Shaping a nanobody against an actinomycete metal-binding domain protein

The target is an Actinomycetes protein containing a mycothiol-dependent maleylpyruvate isomerase metal-binding domain.

Target sequence, possibly a single domain: MEHEFDVLTGIERSVQMVGRLVAGIREEEWPAASPCEEWSVRDVLNHVVGGMRIFVAELTGRAPEAEHEADWLGLDPQGAFTEAAELDLAAWRGSDAMAGMVTISLGTLPASFAAVIHLLELVGHGVDLAVATEQIDLLDERLCEDVLELLAGMGGLDAYRVPGVFGSEVQVDSDALAHARLAGYLGRHAVPAPASVASWEVVAT

Starting nanobody, 115 residues: QLQLVESGGGLVQAGGSMRLSCAASRNISSNAVGWHRQAPGKQRELVAKIGSSRTEYADSVKGRFTISRDNTKNTVYLQMNSLKVEDTAVYYCAARALILGYLYWGQGTQVTVSS

Predicted starting complex, target first:
């Protein structure tokens, strides 16, 4: 596998993946619980959209319109995502996007490193959304594998597991699907795909 | 790992006041922090939450409880006034990781409100 997985291409693929998931969210699912403890489906997507809008502001030299915790979704969550995703991709495709510094909740960082953070947020919360809305089959498993390889090529995240930034790595079977292995590496318990319904039937006996 | 230590709990008479503290092992000025409680036989519930500038409260405590933070001490507080017997619970603080939203939990502190 090429070590040359391009982070911008990863962001593009992750936005497409999240877009498919968002399009499939049913009206009754917005308040449903997600794998991200105490966040509903709506809360997870709001965090994703807020991150996109903050990066757009930082990459274009503007002050963010609001804090990350603000309500970015309003009355039309799917429309808010679509608009934010379009702006986000345009900003990251800018000719000098990776060359500068950005200021986010982690602090002031090189934009090239912030791009990796953005990719991890998109894919990781994509898994949260897919689990919560029973859309595991729409996850891009190859993208999850490519991200795991990117992280391994960087020497892993251990140098960056500063307390309060990431959760501790969660043990996951090495035979699990890539989305579950990636979620565990990033500190999240991911529920296996719906095709593993046998797991809960075993527990129920 | 980020450690959170709650303190300030104890026994108090109904109508009284108490302040809980949640001390963090590192800077949490950028983390969202919440106070939760679990009464005997009940599920844990969010009581109050503080983000960078926004606070939120459960309806059952609105007007009586105030969440605040002192970033110079890495500490978040819950001021509880006009306490009722039904406020009796173990109170936990939780801080949300900056990336992917993992929750770090403290050990809890007991609050007992006597009539």
């Amino acid at each position: 596998m090429e070590h040359e997985f391009d982070v911008l291409t990863g962001i593009e693929r992750s936005v497409q993946m999240v877009g498919r998931l968002v399009a499939g969210i049913r009206e009754e699912e917005w308040p449903a619980a997600s794998p991200c403890e105490e966040w509903s489906v709506r809360d997870v997507l709001n965090h994703v959209v807020g991150g996109m809008r903050i990066f757009v502001a930082e990459l274009t030299g503007r002050a963010p319109e609001a804090e990350h915790e603000a309500d970015w979704l309003g009355l039309d969550p799917q429309g808010a995502f679509t608009e934010a995703a379009e702006l986000d991709l345009a900003a990251w495709r800018g000719s000098d996007a990776m060359a500068g510094m950005v200021t986010i909740s982690l602090g002031t960082l090189p934009a090239s490193f912030a791009a990796v953070i953005h990719l991890l947020e998109l894919v990781g919360h994509g898994v949260d959304l897919a689990v919560a809305t029973e859309q595991i089959d729409l996850l891009d498993e190859r993208l999850c594998e490519d991200v795991l390889e990117l992280l391994a090529g960087m020497g892993g995240l251990d140098a960056y597991r500063v307390p309060g930034v990431f959760g501790s790595e969660v043990q996951v079977d090495s035979d699990a699907l890539a989305h579950a292995r990636l979620a565990g590496y990033l500190g999240r318990h991911a529920v296996p795909a719906p095709a593993s319904v046998a797991s809960w039937e075993v527990v129920a006996t | 790992q980020l450690q959170l230590v709650e303190s300030g709990g104890g026994l108090v008479q109904a109508g009284g006041s108490m302040r809980l503290s949640c001390a963090a092992s590192r800077n949490i000025s950028s983390n969202a922090v919440g106070w939760h409680r679990q009464a005997p036989g009940k599920q844990r519930e969010l009581v109050a939450k503080i983000g960078s500038s926004r606070t939120e409260y459960a309806d059952s405590v609105k007007g009586r409880f105030t969440i605040s933070r002192d970033n110079t001490k890495n500490t978040v507080y819950l001021q509880m006034n006009s306490l009722k017997v039904e406020d009796t619970a173990v109170y936990y603080c939780a801080a949300r990781a900056l990336i992917l939203g993992y929750l770090y939990w403290g050990q809890g502190t007991q609050v007992t409100v006597s009539s």

The site includes the target's acidic loop around Glu37 and Glu38, a loop from Pro163 to Ser168, and a helical surface bearing Glu121, Gly124 and His125. The nanobody's third binding loop, CDR3, reaches all of these, while CDR1 and CDR2 lie near target Gly164 and Glu67 respectively. Structures and effects on binding are all computed here, not measured. Each round starts from the best design so far.

Round 1: what does A97Y+L100Y do in CDR3?

Prediction: it greatly diminishes binding. Originally, binder Ala97 rests against target Phe166, and binder Leu100 nestles among target Glu121, Gly124, His125 and Leu186. Tyrosines may be too bulky here, though no reliable structure emerges to check this.

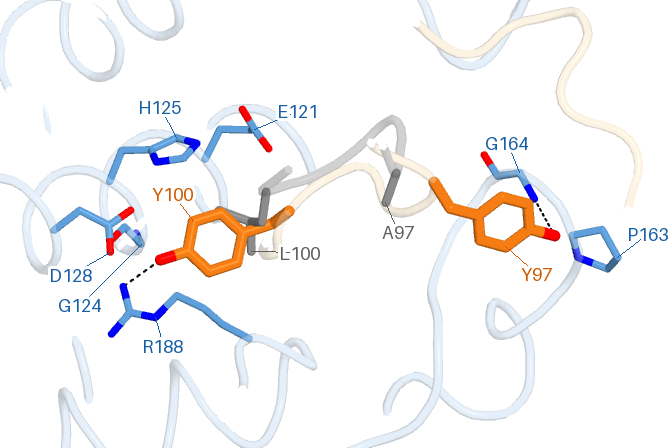
A97Y+L100Y near target Glu121, His125 and Gly164, with old side chains gray, new ones orange and target residues blue. Each close-up shows one of several predicted models, with close polar atoms joined by dashes; the text goes by what most predictions agree on, which may be fewer bonds.

Round 2: how does S52K+R96N fare?

Prediction: the nanobody binds far more weakly, and its placement is uncertain. Binder Ser52 normally hydrogen-bonds to target Glu67, while binder Arg96 bonds to the target's Glu37 backbone and leans on Trp39. Asparagine lacks arginine's reach and charge, which may matter beside an acidic loop.

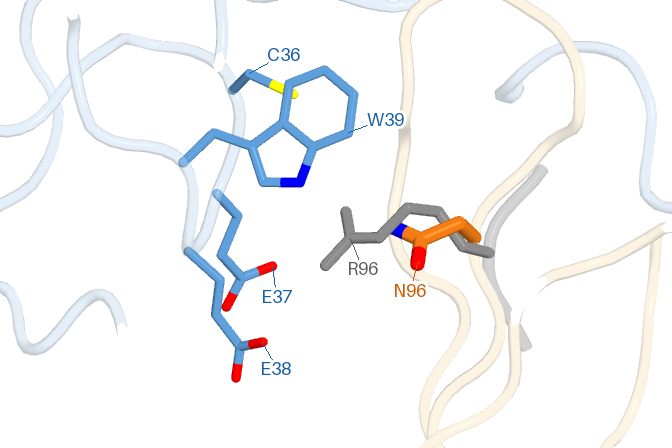
R96N beside target Glu37, Glu38 and Trp39.

Round 3: what about N31Q+R96Y?

Prediction: this is expected to be a much weaker binder. Glutamine lengthens binder Asn31, which hydrogen-bonds to the target's Gly164 backbone, and tyrosine replaces the flexible, positive Arg96 with a neutral ring. The new contacts cannot be modelled with confidence.

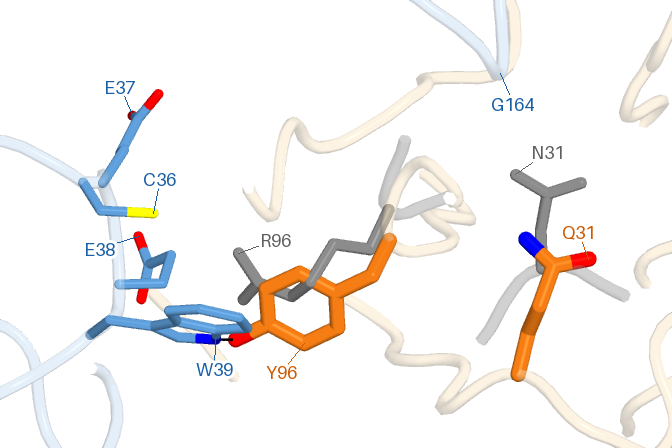
N31Q+R96Y with target Glu37, Trp39 and Gly164.

Round 4: what happens with R96I+A97R?

Prediction: binding falls sharply, with no dependable bound arrangement. The binder's arginine effectively moves one place along. Isoleucine's side chain cannot hydrogen-bond to target Glu37, and arginine may crowd the spot where alanine meets target Phe166.

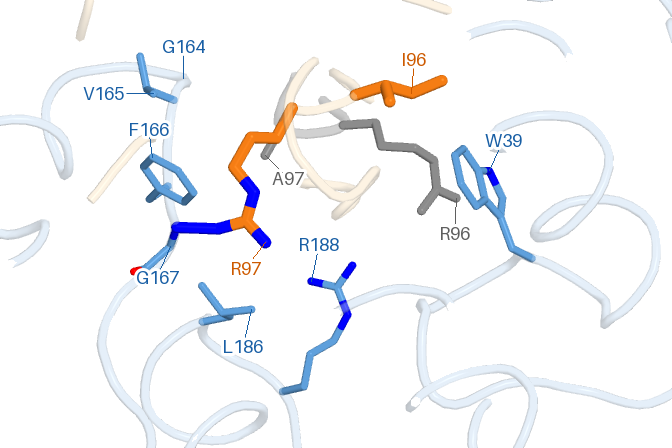
R96I+A97R with target Trp39, Phe166 and Arg188.

Round 5: how does S52G+L100D affect binding?

Prediction: it diminishes binding severely. Glycine removes the binder's hydroxyl near target Glu67, and aspartate would put a negative charge where leucine touches target Glu121. Repulsion is plausible, but the complex is too uncertain to show it.

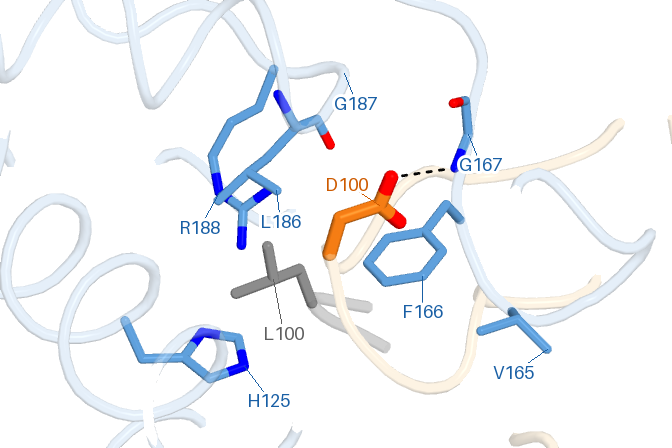
L100D among target His125, Phe166, Leu186 and Arg188.

Round 6: what comes of R26K+R96S?

Prediction: much weaker binding, with no trustworthy placement. Lysine keeps the charge of binder Arg26, which lies against target Pro163. Serine is the more drastic change, probably too short to reach target Glu37 and Trp39 as arginine does.

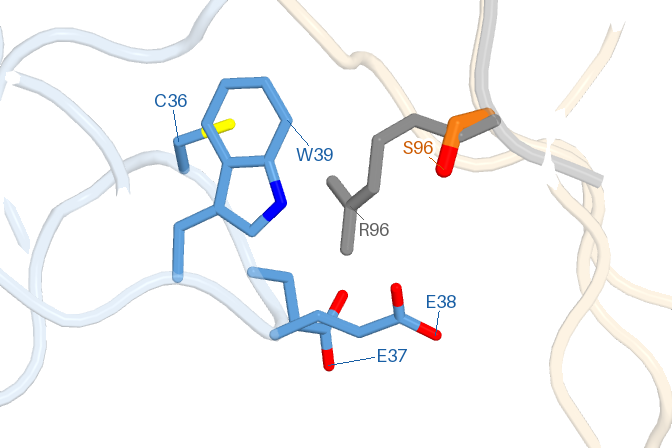
R96S beside the target loop from Cys36 to Trp39.

Round 7: does R54H+R96M change binding?

Prediction: the design binds far more weakly. Binder Met96 still touches target Trp39 but loses the bond to the Glu37 backbone, suggesting that packing alone is insufficient. Binder position 54 only grazes the target before and after, while binder Ser30 loses its hydrogen bond to target Ser105.

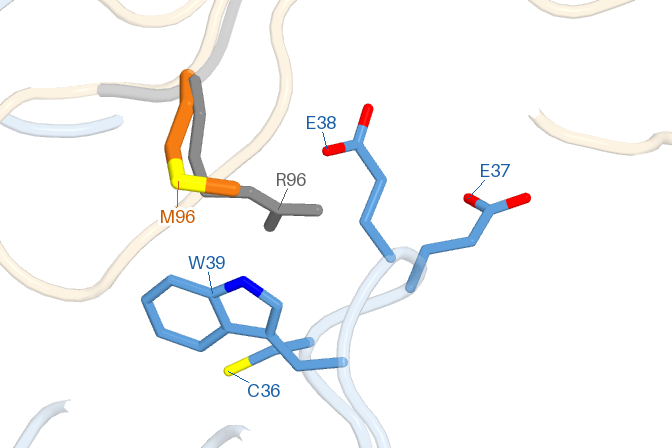
R96M with target Glu37 and Trp39.

Round 8: what is the effect of L100I+G101Q?

Prediction: it diminishes binding. Binder Ile100 keeps the backbone hydrogen bonds to target Glu121 and Arg188 but stops packing against Glu121 and His125, perhaps because it branches closer to the backbone than leucine. Binder Gln101 reaches target Trp39, His47 and His125, where glycine makes little contact, yet the pair is still a net loss.

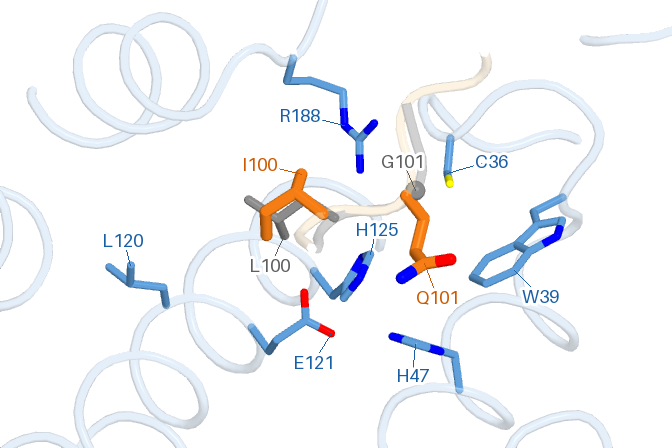
L100I+G101Q among target Trp39, His47, Glu121 and His125.

Round 9: where does L103Y+Y104M lead?

Prediction: to a far weaker binder whose position is unresolved. Binder Leu103 ordinarily lies against target Glu37 and Glu38, and binder Tyr104 hydrogen-bonds to the backbone of target Gly164 and Phe166. Methionine has no hydroxyl for those bonds, a possible part of the cost.

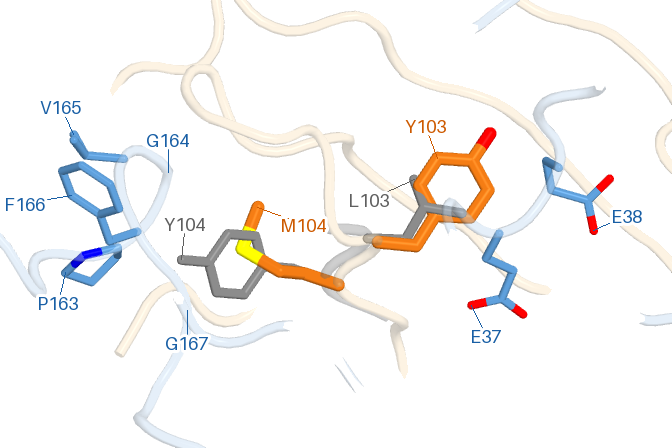
L103Y+Y104M with target Glu37, Glu38, Gly164 and Phe166.

Round 10: how about L98R+L103I?

Prediction: binding is greatly diminished. Binder Leu98 touches target Ser105, Leu106 and Val165 and pairs its backbone with Gly164 and Val165; arginine keeps only the Ser105 contact. Binder Ala97 also leaves target Phe166. Since binder Ile103 retains leucine's contacts, placing a charge on a largely nonpolar patch seems the likelier problem.

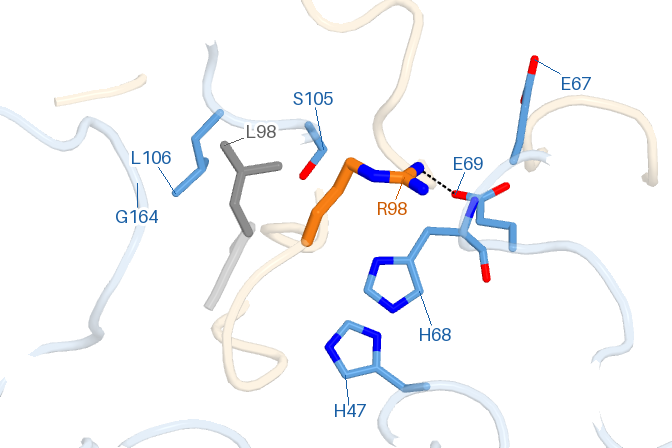
L98R near target Ser105, Leu106 and Gly164.

Round 11: what does R26K+L103Y do?

Prediction: the nanobody binds much more weakly, and no convincing complex appears. The original side chains rest on target Pro163 and on Glu37 and Glu38, respectively. Tyrosine may fit that acidic loop poorly, but neither substitution is tested alone.

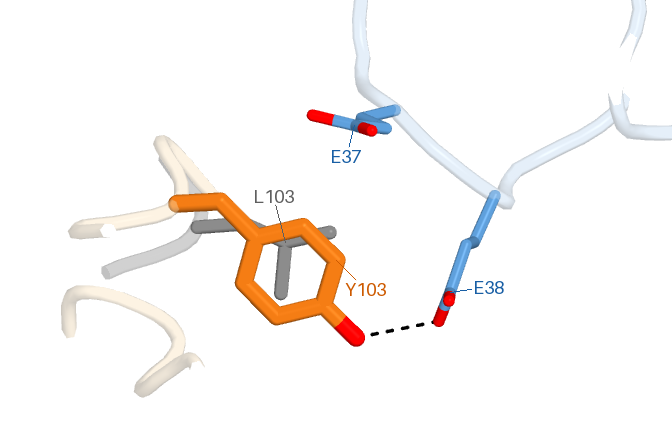
L103Y beside target Glu37 and Glu38.

Round 12: what follows from L98D+G101D?

Prediction: a weaker binder. Binder Asp101 gains hydrogen bonds to target His47 and His125 but sits near the like-charged Glu121. Binder Asp98 loses leucine's contacts with target Ser105 and Val165. The nanobody shifts, gaining some contacts while its Ser30 and Asn31 lose their hydrogen bonds.

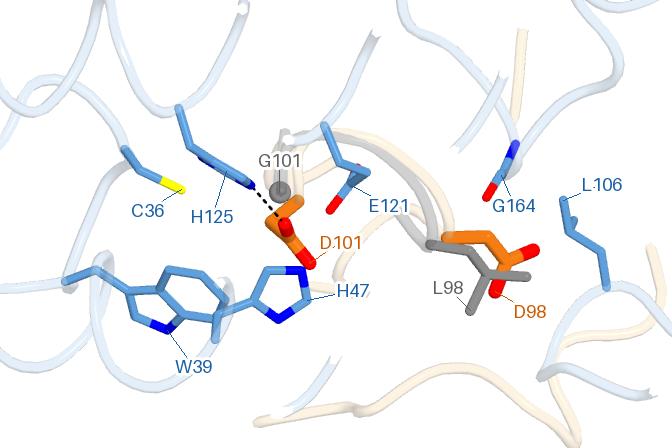
L98D+G101D with target His47, Leu106, Glu121 and His125.

Round 13: how does N31W+Y102H fare?

Prediction: it boosts binding, and both substitutions carry forward. Binder Trp31 trades a hydrogen bond to target Gly164 for packing against it, and a broad ring may suit glycine's exposed backbone. Binder His102 touches target Gly167 as tyrosine does. Binder Leu100 gains contact with target Phe166, but binder Leu2, Ala97 and Leu98 lose contacts, so the source of the benefit is unclear.

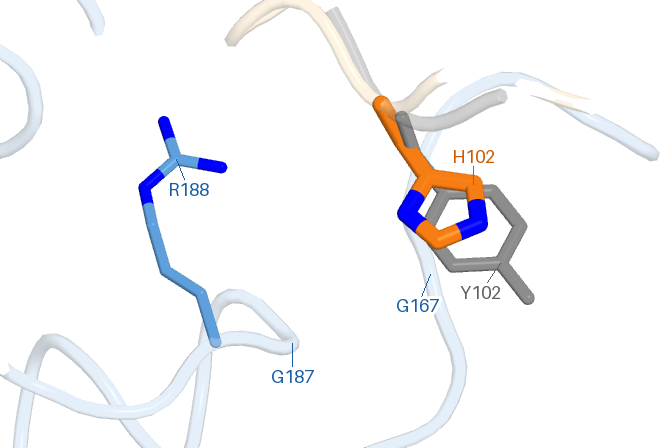
Y102H near target Gly167, Gly187 and Arg188.

Round 14: what happens with A32P+S52E?

Prediction: the design binds more tightly and becomes the best so far. Binder Pro32 keeps alanine's contact with target Glu69 and may stiffen CDR1. Binder Glu52 retains a backbone hydrogen bond to target Glu67 and adds packing, despite their matching charges. In the framework, Gln1, Gln43 and Arg44 gain contacts with target Val162, Val197 and Ser196 respectively, while His36 loses its bond to target Glu38.

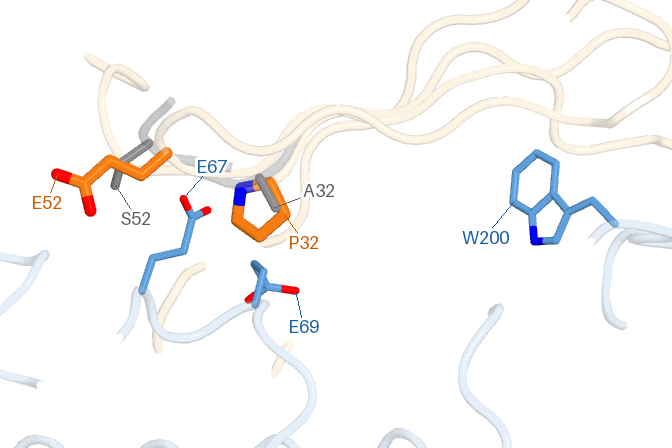
A32P+S52E with target Glu67, Glu69 and Trp200.

Round 15: what about G101D+H102S?

Prediction: binding is far weaker than for the best design so far. Binder Asp101 again bonds to target His47 and His125, and binder Ser102 exchanges packing on target Gly167 for bonds to Gly187 and Arg188. Charge repulsion near target Glu121 may outweigh these gains, as may lost framework contacts, including Arg44's salt bridge to target Glu38.

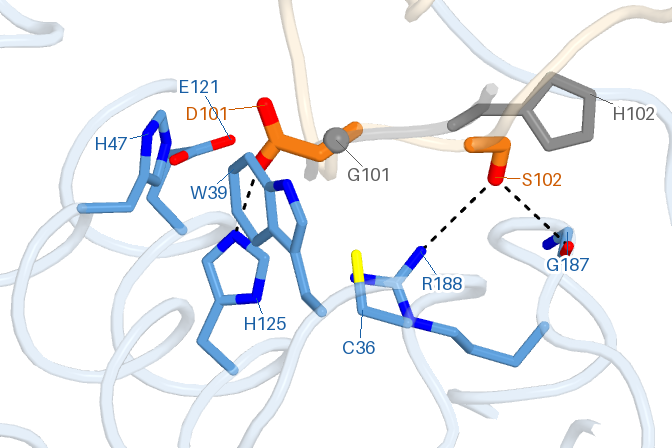
G101D+H102S among target His47, Glu121, His125 and Arg188.

Round 16: does R96S+L103R alter binding?

Prediction: it sharply diminishes binding, leaving no reliable structure. Arginine at binder position 103 could in principle complement target Glu37 and Glu38, but apparently does not make up for replacing both Arg96 and Leu103.

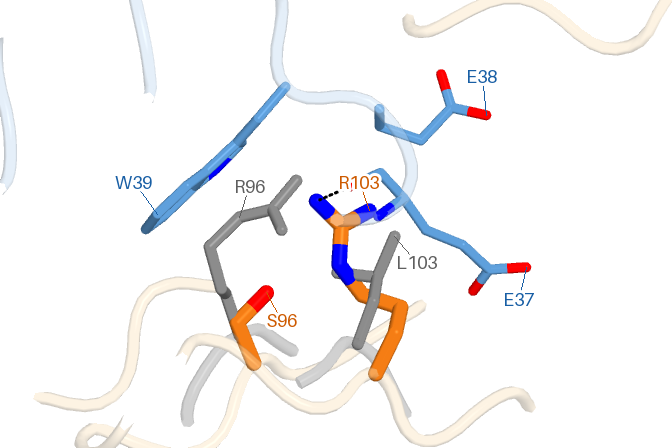
R96S+L103R beside target Glu37, Glu38 and Trp39.

Round 17: what does R54V+Y57M do in CDR2?

Prediction: this is expected to be a stronger binder, and both substitutions stay. Binder Val54 keeps the backbone hydrogen bond to target Glu67 and now packs against it, perhaps helped by its compact shape. Binder position 57 only brushes the target around Trp200 either way, and binder Leu98 loses contact with target Leu106, so the contacts explain the gain only partly.

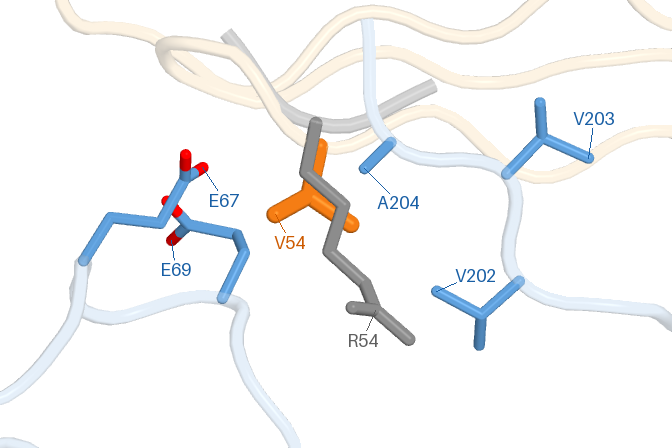
R54V near target Glu67, Glu69 and Val203.

The best design overall carries N31W+A32P+S52E+R54V+Y57M+Y102H and is predicted to bind far more tightly than the start. Its confidently modelled interface also joins CDR2 and the framework to the target's tail, from Ser196 to Thr205.

Final sequence: QLQLVESGGGLVQAGGSMRLSCAASRNISSWPVGWHRQAPGKQRELVAKIGESVTEMADSVKGRFTISRDNTKNTVYLQMNSLKVEDTAVYYCAARALILGHLYWGQGTQVTVSS

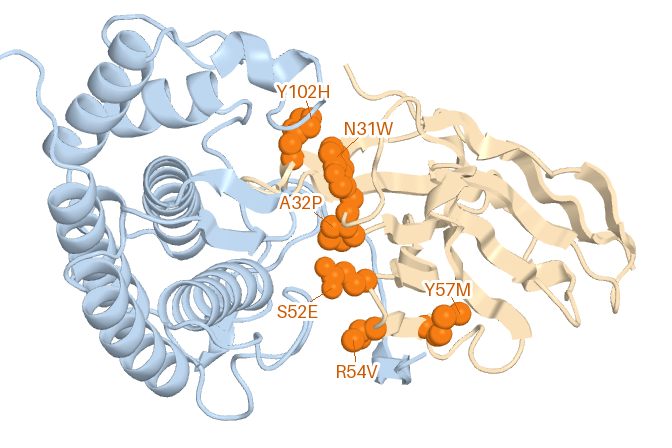
The final complex, with the target pale blue, the binder pale orange and changed side chains as orange spheres.

The predictions favor a conserved CDR3 core, although paired substitutions leave individual roles inferred. On the binder, that means a long, positive hydrogen-bond donor in Arg96, small residues at 97 and 101, nonpolar Leu98, Ile99, Leu100 and Leu103, and Tyr104 bonding to the target's backbone. Around that core they favor packing: tryptophan at 31 with histidine at 102, proline at 32 with glutamate at 52, and valine at 54 with methionine at 57. They disfavor replacing Arg96, putting charges at 98 or 100, and placing aspartate at 101 near target Glu121, even when it brings new hydrogen bonds.